Researcher: The target is the CRISPR-associated endoribonuclease Cas2 from Alphaproteobacteria, and the binder is a nanobody.
Target sequence: MALFVISYDLHNQRDYPRIWQRLEELGAAKLLESLWLLDINNSTTEVRDHLKSYIDQDDSLAVIELKQGSMWATVRAMPNGINWLKQHLRS
Starting binder sequence, the first parent: QVQLQESGGGLVQAGGSLRLSCAVSGSGIRIGFIGWYRQAPGKQREFVASINSGGKIIYRDSVKGRFTISRDNAKNTVYLQMNSLKPEDTAVYYCNALITDYNLGGARTLYWGQGTQVTVSS

Predicted starting complex, target first:
Amino acid sequence: MALFVISYDLHNQRDYPRIWQRLEELGAAKLLESLWLLDINNSTTEVRDHLKSYIDQDDSLAVIELKQGSMWATVRAMPNGINWLKQHLRS
Amino acid sequence: QVQLQESGGGLVQAGGSLRLSCAVSGSGIRIGFIGWYRQAPGKQREFVASINSGGKIIYRDSVKGRFTISRDNAKNTVYLQMNSLKPEDTAVYYCNALITDYNLGGARTLYWGQGTQVTVSS
């Protein structure tokens, strides 16, 4: 299992429901409006290539792998993302 | 070892029908969502239809009423029944699934099949 931070910049409002739904189906946890956290057994490029199908060619997407034991801090972040951080990174 | 194998593609006249199958091989697994994507030459791969573990089905608008996704849990197989086919449906169709593998401690992995060609002639 690998841990990922996923963030995007979308230029078309219609793209949000598509990428949100797929991220939810992957079991990702939303931390901020455009920042999600995911644990999955795929490479960074496999995750990027899967999610690329849900954005337009003028949109941006980043997928960054987190190392086990990475530190974190938040202010007014979303509860599901905070719970994900506590579960996966608190050690 | 988990693998996805598509079958059922081919050449068909406009207005015709095809049934695609995606067989998921492996024991000790659970299928989360599974669905179909397609890619025509020179175009981006696009979503077609999916069914999740709770049975929720989603279709691309352009295929609603013509395509039906279904699942046979006993065979770990998903089907795409494609009726009233049009030349614009010509593409390579890919199966894609989120799989939980209990032999690997419940690891969740995205798998893609190799694709099956569908060609609709006018």
Everything said here about structure or binding is computed by a model; none of it is measured. Estimate whether changing I58->Q in CDR2 and L110->H in CDR3 together improves, impairs, or maintains binding.

Modeller: Likely impairs, and by a large margin, so the parent stays. In the parent, I58 rests against the target's Q21, while L110 sits against L26, I40 and H50 and its backbone H-bonds to N42. The model finds no dependable placement for either new side chain. Perhaps polar histidine suits L110's largely greasy surroundings poorly, but the pair can't be separated.

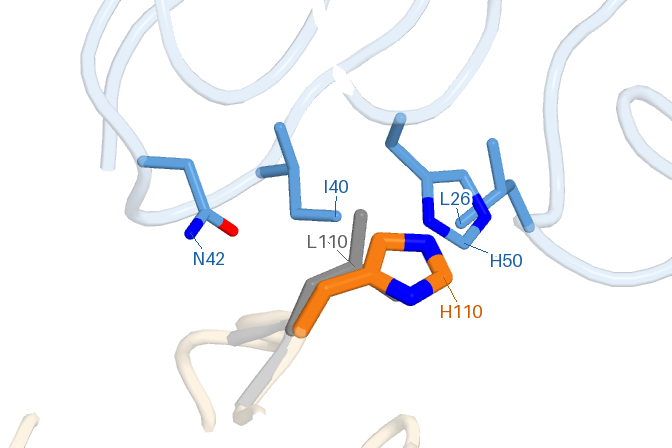
L110->H laid onto the parent's pose, near the target's L26, I40, N42 and H50, with the old side chain gray, the new one orange and the target's residues blue. Here and below, any dashes link polar atoms that lie close in one sampled model; the text follows the consensus of the predictions, so the two can differ.

Researcher: Next, G32->K in CDR1 with L98->F in CDR3. Would this pair make the binder better?

Modeller: Probably, yes; it is predicted to bind better and becomes the parent. L98 touches only the target's L26, whereas F98 reaches both L26 and I40. Position 32 has no steady target contact before or after. The larger aromatic side chain plausibly covers more of this greasy patch, though the mutant doesn't isolate it from K32. Binder Y37 also gains contact with H50.

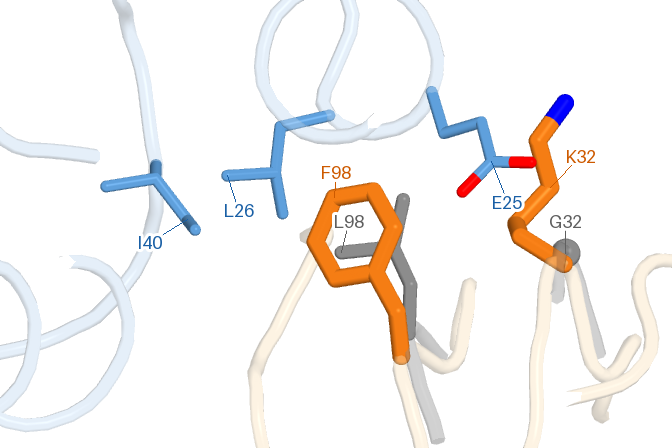
L98->F and G32->K, with the target's E25, L26 and I40.

Researcher: We are deciding which designs to keep. Should the mutant with T109->F and L110->T, both in CDR3, bind the target worse than the parent?

Modeller: Yes, far worse by prediction, so the parent is kept. T109 H-bonds to the target's N41 and lies against it; L110 holds its contacts with L26, I40 and H50, plus the backbone H-bond to N42. Neither replacement gets a trustworthy pose. One possible reason is that F109 cannot H-bond through its side chain, while T110 offers less greasy surface.

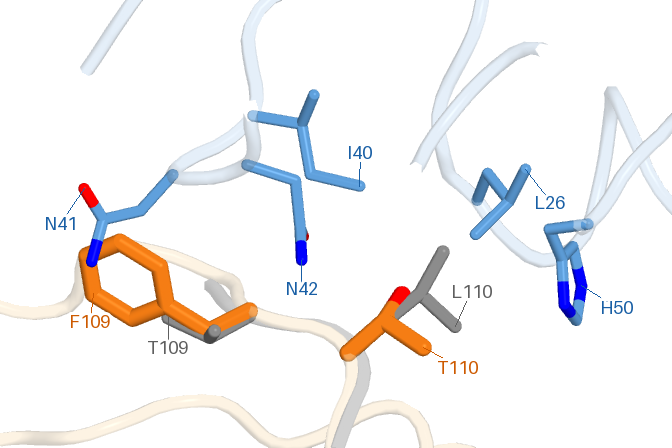
T109->F and L110->T laid onto the parent's pose, near the target's L26, I40, N41, N42 and H50.

Researcher: Estimate whether R108->V with L110->M, again in CDR3, improves, impairs, or maintains binding.

Modeller: Likely impairs, heavily; the parent stays. R108 forms a salt bridge with the target's D39, and its side chain H-bonds to the backbone of L26 and D39. V108 keeps the backbone pairing with N41 and touches I40, but loses those side-chain bonds. M110 keeps its backbone H-bond to N42 and touches N42, E46 and H50, no longer L26 or I40. Losing the positive charge opposite D39 is a likely cause, though M110 may contribute.

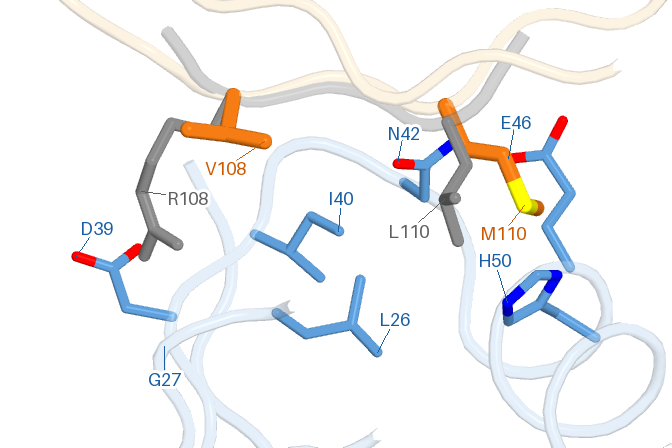
R108->V and L110->M, with the target's L26, G27, D39, I40, N42, E46 and H50.

Researcher: Would N96->Q and T109->D, two more CDR3 changes, make the binder better?

Modeller: Probably not; it looks far worse, and the parent carries on. N96 is only marginally near the target's H50, while Q96 H-bonds to it. D109 retains both the H-bond and the contact with N41 that T109 had. Elsewhere, Y37 loses H50 and Y54, and A107 loses N41. Those losses may matter, but the contacts at the changed positions don't explain so large a drop.

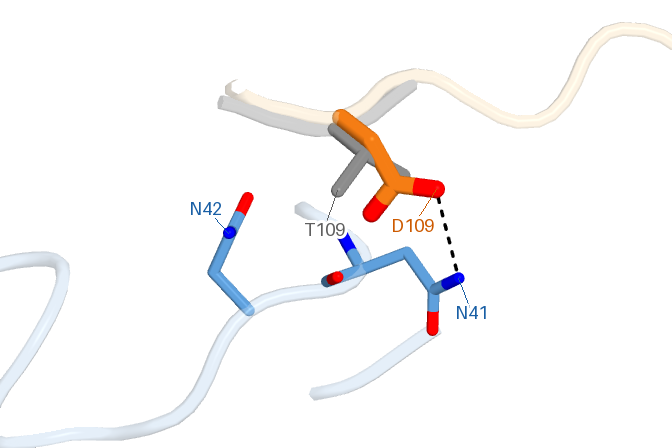
T109->D, with the target's N41 and N42.

Researcher: For the next keep-or-drop decision, take K56->Y in CDR2 and A107->V in CDR3. Should that mutant bind worse than the parent?

Modeller: No, about the same is expected, so the parent is unchanged. K56 lies against the target's Q21; Y56 H-bonds to it instead. V107 still touches N41 and adds M1, as its larger side chain might allow. Y37 loses an H-bond to H50, which may offset a gain, but that is only a guess.

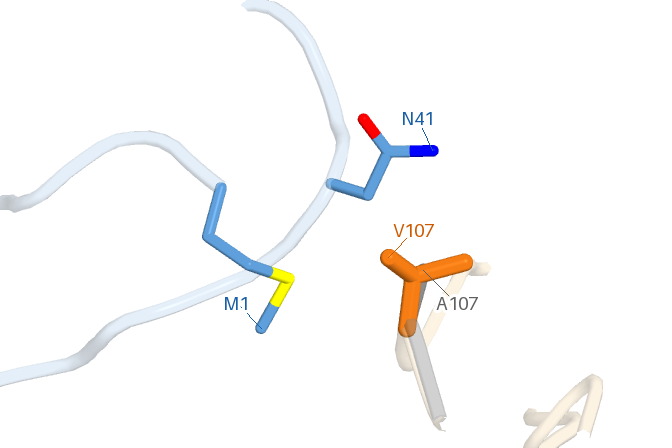
A107->V, with the target's M1 and N41.

Researcher: Now two CDR1 changes: K32->G, which restores the starting residue, and I34->T. Estimate whether they improve, impair, or maintain binding.

Modeller: Likely improve; this mutant becomes the parent. Neither position has a steady target contact in either version, so any effect must be indirect. Around them, Q44 gains an H-bond to the target's K52 and K56 gains one to Q21, while Y37 loses contacts with H50 and Y54. The contacts don't settle why the balance is favorable, or which change is responsible.

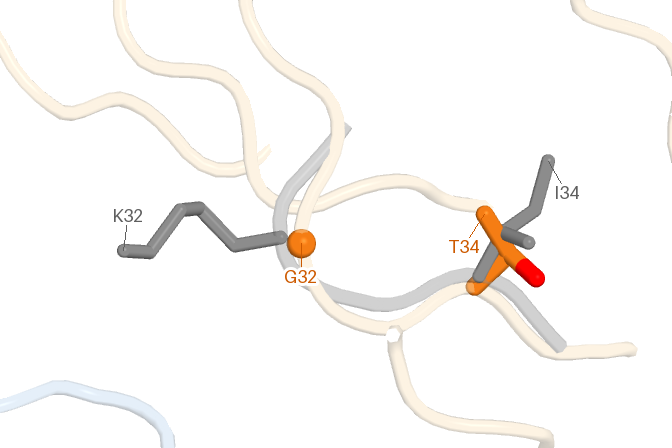
K32->G and I34->T, with no target residue close enough to be drawn.

Researcher: Would F33->Y in CDR1 with I58->H in CDR2 make the binder better?

Modeller: Probably not; it looks worse, and the parent stays. F33 nestles among the target's R22, E25, L26 and H50. Y33 keeps R22 and H-bonds to Y54, but loses the other three. H58 gains an H-bond and firmer contact with Q21, where I58 has only a marginal touch. The extra polarity at 33 may suit this partly greasy pocket less well, though H58 could share the blame.

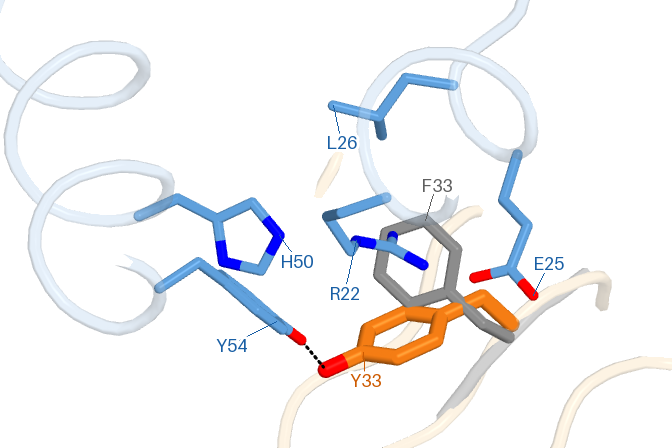
F33->Y, with the target's R22, E25, L26, H50 and Y54.

Researcher: A107->V returns, this time with K56->R. If we are choosing designs to keep, should this mutant bind the target worse than the parent?

Modeller: No, it should bind better, and it becomes the parent. K56 has an H-bond and close contact with the target's Q21; R56 only grazes Y16 and Q21. A107 has no steady contact in this parent, while V107 meets M1 and N41. The added greasy surface at 107 is a plausible source of the gain, but V107 with Y56 came out level, so the partner or the background matters too.

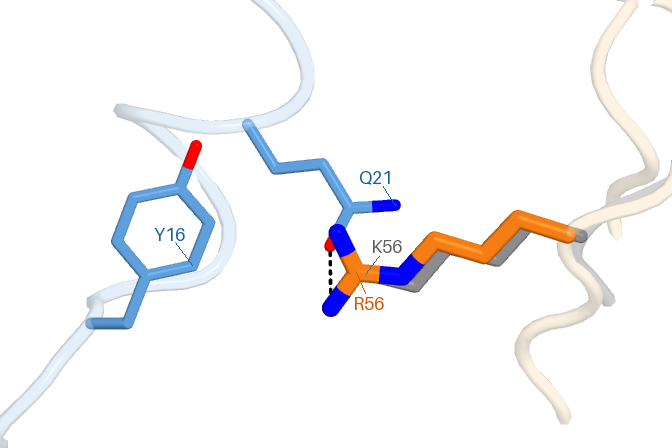
K56->R, with the target's Y16 and Q21.

Researcher: Estimate whether G54->R and I58->Y, both in CDR2, improve, impair, or maintain binding.

Modeller: Likely maintain; the parent is kept. Position 54 has no steady target contact either way. I58 skims the target's R18 and Q21, whereas Y58 H-bonds to Q21 and lies against it. Meanwhile S50 loses its H-bond to R22, which may cancel what Y58 adds.

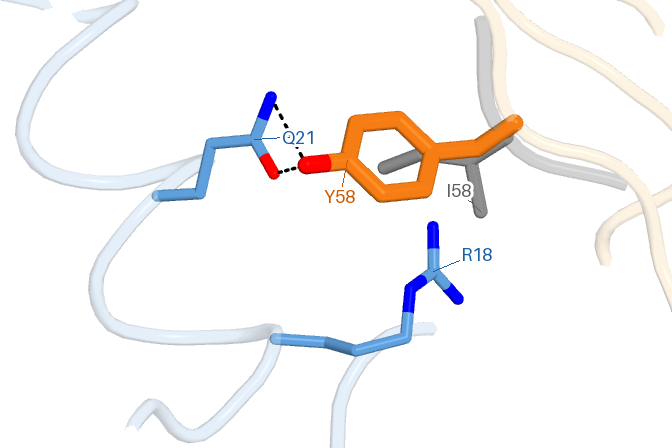
I58->Y, with the target's R18 and Q21.

Researcher: Would F33->V in CDR1 plus R108->S in CDR3 make the binder better?

Modeller: Probably not; it looks far worse, so the parent stays. V33 still touches the target's R22 and E25 but loses L26 and H50. S108 keeps only the backbone pairing with N41, giving up the D39 salt bridge, the side-chain H-bonds to the backbone of L26 and D39, and contact with M1. Serine is short and uncharged, a likely part of the problem alongside the smaller residue at 33.

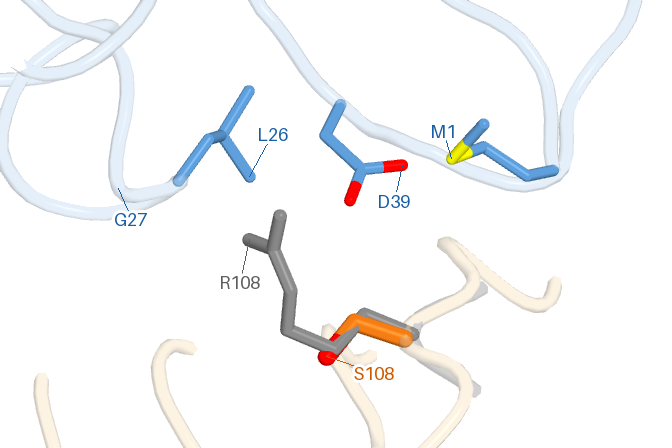
R108->S, with the target's M1, L26, G27 and D39.

Researcher: F33->Y comes back, now with I58->D. Is this a mutant to drop: should it bind worse than the parent?

Modeller: Yes, worse than the parent by prediction, which remains in place. Y33 keeps the target's R22 and L26 and H-bonds to H50, but loses E25. D58 H-bonds to Q21, and R56 gains a salt bridge with E25. Those polar gains evidently don't compensate in the model. Both mutants with Y33 come out worse, though each also changes 58.

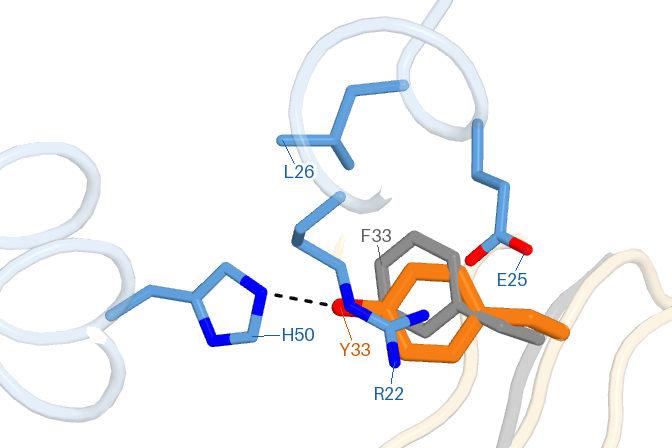
F33->Y, with the target's R22, E25, L26 and H50.

Researcher: Estimate whether R108->K and T109->F in CDR3 improve, impair, or maintain binding.

Modeller: Likely impair; the parent stays. K108 preserves the salt bridge with the target's D39, the side-chain H-bonds to the backbone of L26 and D39, and the backbone pairing with N41, but loses M1. F109 touches N41 and N42 without T109's H-bond to N41. Since lysine keeps the charge, the lost H-bond at 109 is a reasonable suspect, not a proven one.

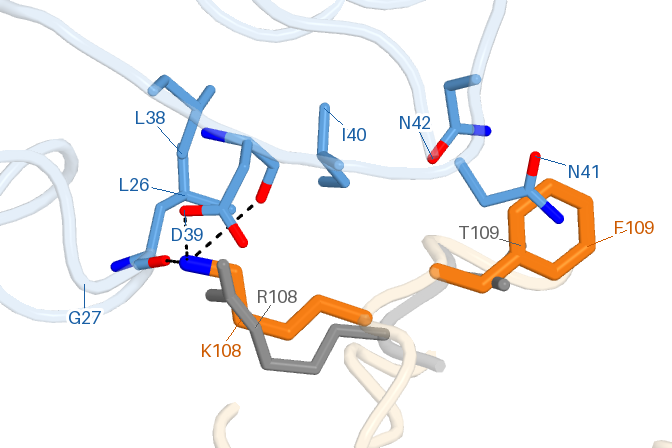
R108->K and T109->F, with the target's L26, G27, L38, D39, I40, N41 and N42.

Researcher: Would V107->D with R108->Y, neighbors in CDR3, make the binder better?

Modeller: Probably not; it looks far worse, and the parent is retained. V107 touches the target's M1 and N41, and R108 supplies the D39 salt bridge with its surrounding H-bonds. The model can't place either replacement reliably. Tyrosine has no positive charge to offer D39, which probably hurts, while D107 swaps a greasy side chain for a charged one.

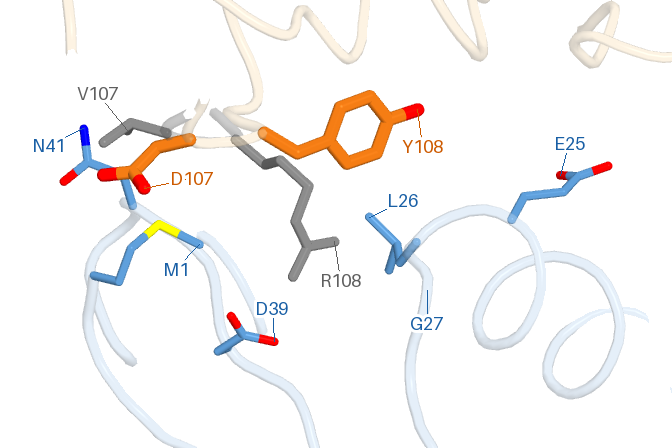
V107->D and R108->Y laid onto the parent's pose, near the target's M1, E25, L26, G27, D39 and N41.

Researcher: On to V107->G and T109->S, also in CDR3. To help us decide what to keep, should this mutant bind worse than the parent?

Modeller: Yes, worse, according to the model, so the parent stays. G107 leaves only a faint touch on the target's M1 and N41. S109 still lies against N41 and H-bonds to its backbone. Glycine's missing side chain is the likelier weakness, though S109 isn't cleared.

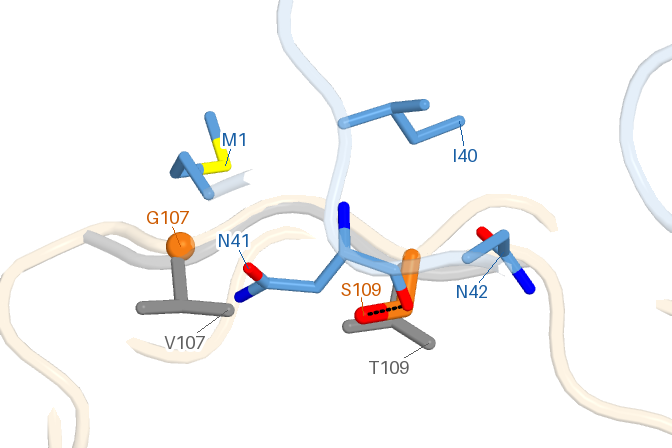
V107->G and T109->S, with the target's M1, I40, N41 and N42.

Researcher: Estimate whether F33->L in CDR1 with S50->P in CDR2 improves, impairs, or maintains binding.

Modeller: Likely impairs, by a wide margin; the parent is kept. L33 holds on to the target's R22, E25 and L26 but loses H50. S50 H-bonds to R22; P50 cannot do so through its side chain and touches Y54 instead. Either change could be costly.

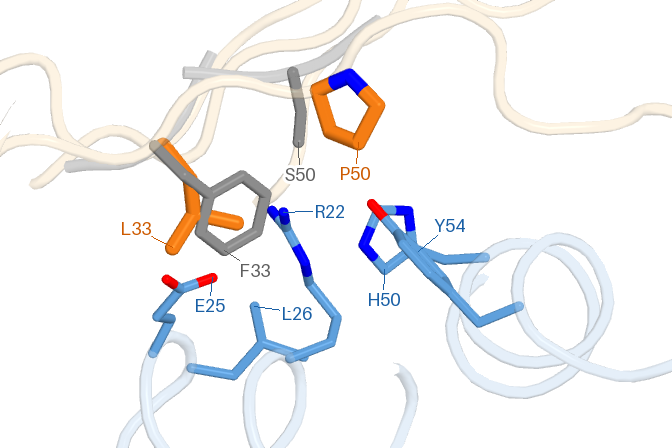
F33->L and S50->P, with the target's R22, E25, L26, H50 and Y54.

Researcher: Would F33->H in CDR1 and N52->K in CDR2 make the binder better?

Modeller: Probably not; it looks far worse, and the parent stays. H33 H-bonds to the target's R22 and to the backbone of E25, but loses L26 and H50. K52 replaces N52's H-bond to E25 with a salt bridge. S50 also loses R22, and R108 loses M1. New polar bonds apparently don't make up for the aromatic, greasy side chain at 33, though K52 may play a part.

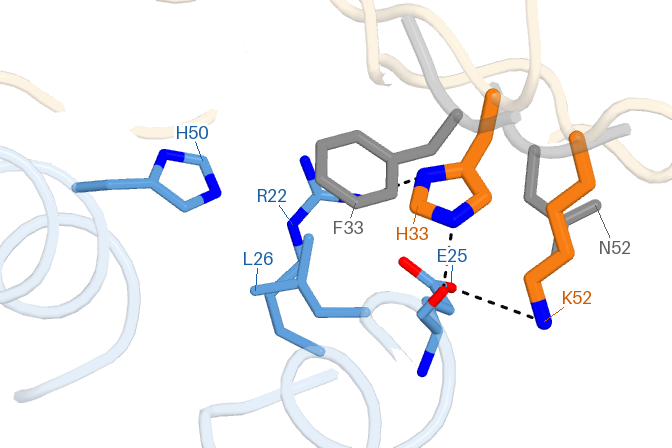
F33->H and N52->K, with the target's R22, E25, L26 and H50.

Researcher: Last, R56->K in CDR2 and F98->L in CDR3, both returning to starting residues. Should this mutant bind the target worse than the parent we would otherwise keep?

Modeller: Yes, worse by prediction. K56 recovers its H-bond and contact with the target's Q21, yet L98 loses I40 and keeps only L26. The smaller, non-aromatic side chain at 98 fits the decline, although R56 may also have been helping in a way the contacts don't show.

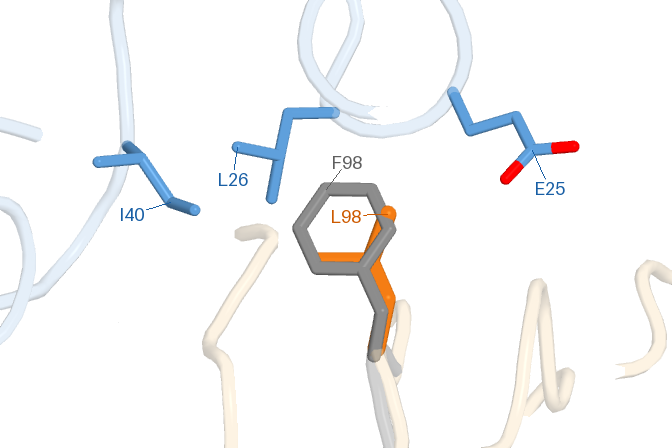
F98->L, with the target's E25, L26 and I40.

Researcher: Which design is best overall, then?

Modeller: The parent that gained R56 and V107 is never overtaken. It differs from the start by I34->T, K56->R, L98->F and A107->V, and is predicted to bind far better.
Final binder sequence: QVQLQESGGGLVQAGGSLRLSCAVSGSGIRIGFTGWYRQAPGKQREFVASINSGGRIIYRDSVKGRFTISRDNAKNTVYLQMNSLKPEDTAVYYCNAFITDYNLGGVRTLYWGQGTQVTVSS

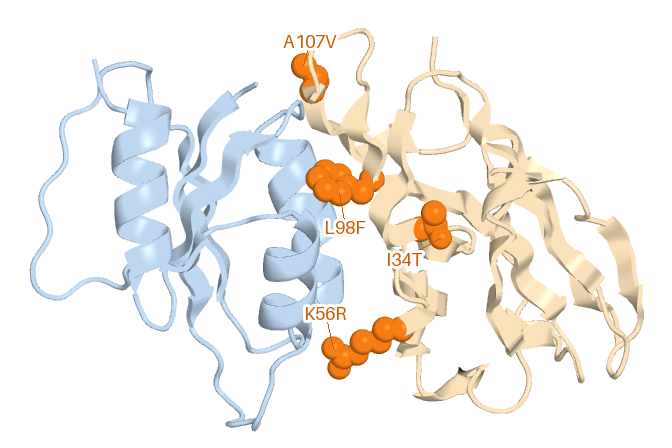
The whole final complex, with the target pale blue, the binder pale orange and the side chains that differ from the start shown as orange spheres.

Researcher: What does this target want from a binder?

Modeller: The predictions favor a CDR3 anchored by R108, whose positive charge meets the target's D39. Uncharged V, S and Y all accompany large losses; K, which keeps the charge, accompanies a smaller one. Beside it, keep T109: F, D and S all come out worse, always with another change. L110 looks best left greasy, since H, T and even M fare far worse in pairs.

Phenylalanine is favored at 98, against L26 and I40, and at 33, among R22, E25, L26 and H50. Y, V, L and H at 33 all lose ground, never tested alone. At 107, a modest greasy side chain such as V is preferable to G or D, though its edge over A depends on context.

In CDR2, keep S50 and N52 near R22 and E25; P50 and K52 appear only in much weaker mutants. Extra H-bonds to Q21 from 56 or 58 bring no reliable benefit. Above all, avoid trading the greasy contacts or the D39 salt bridge for new polar bonds elsewhere.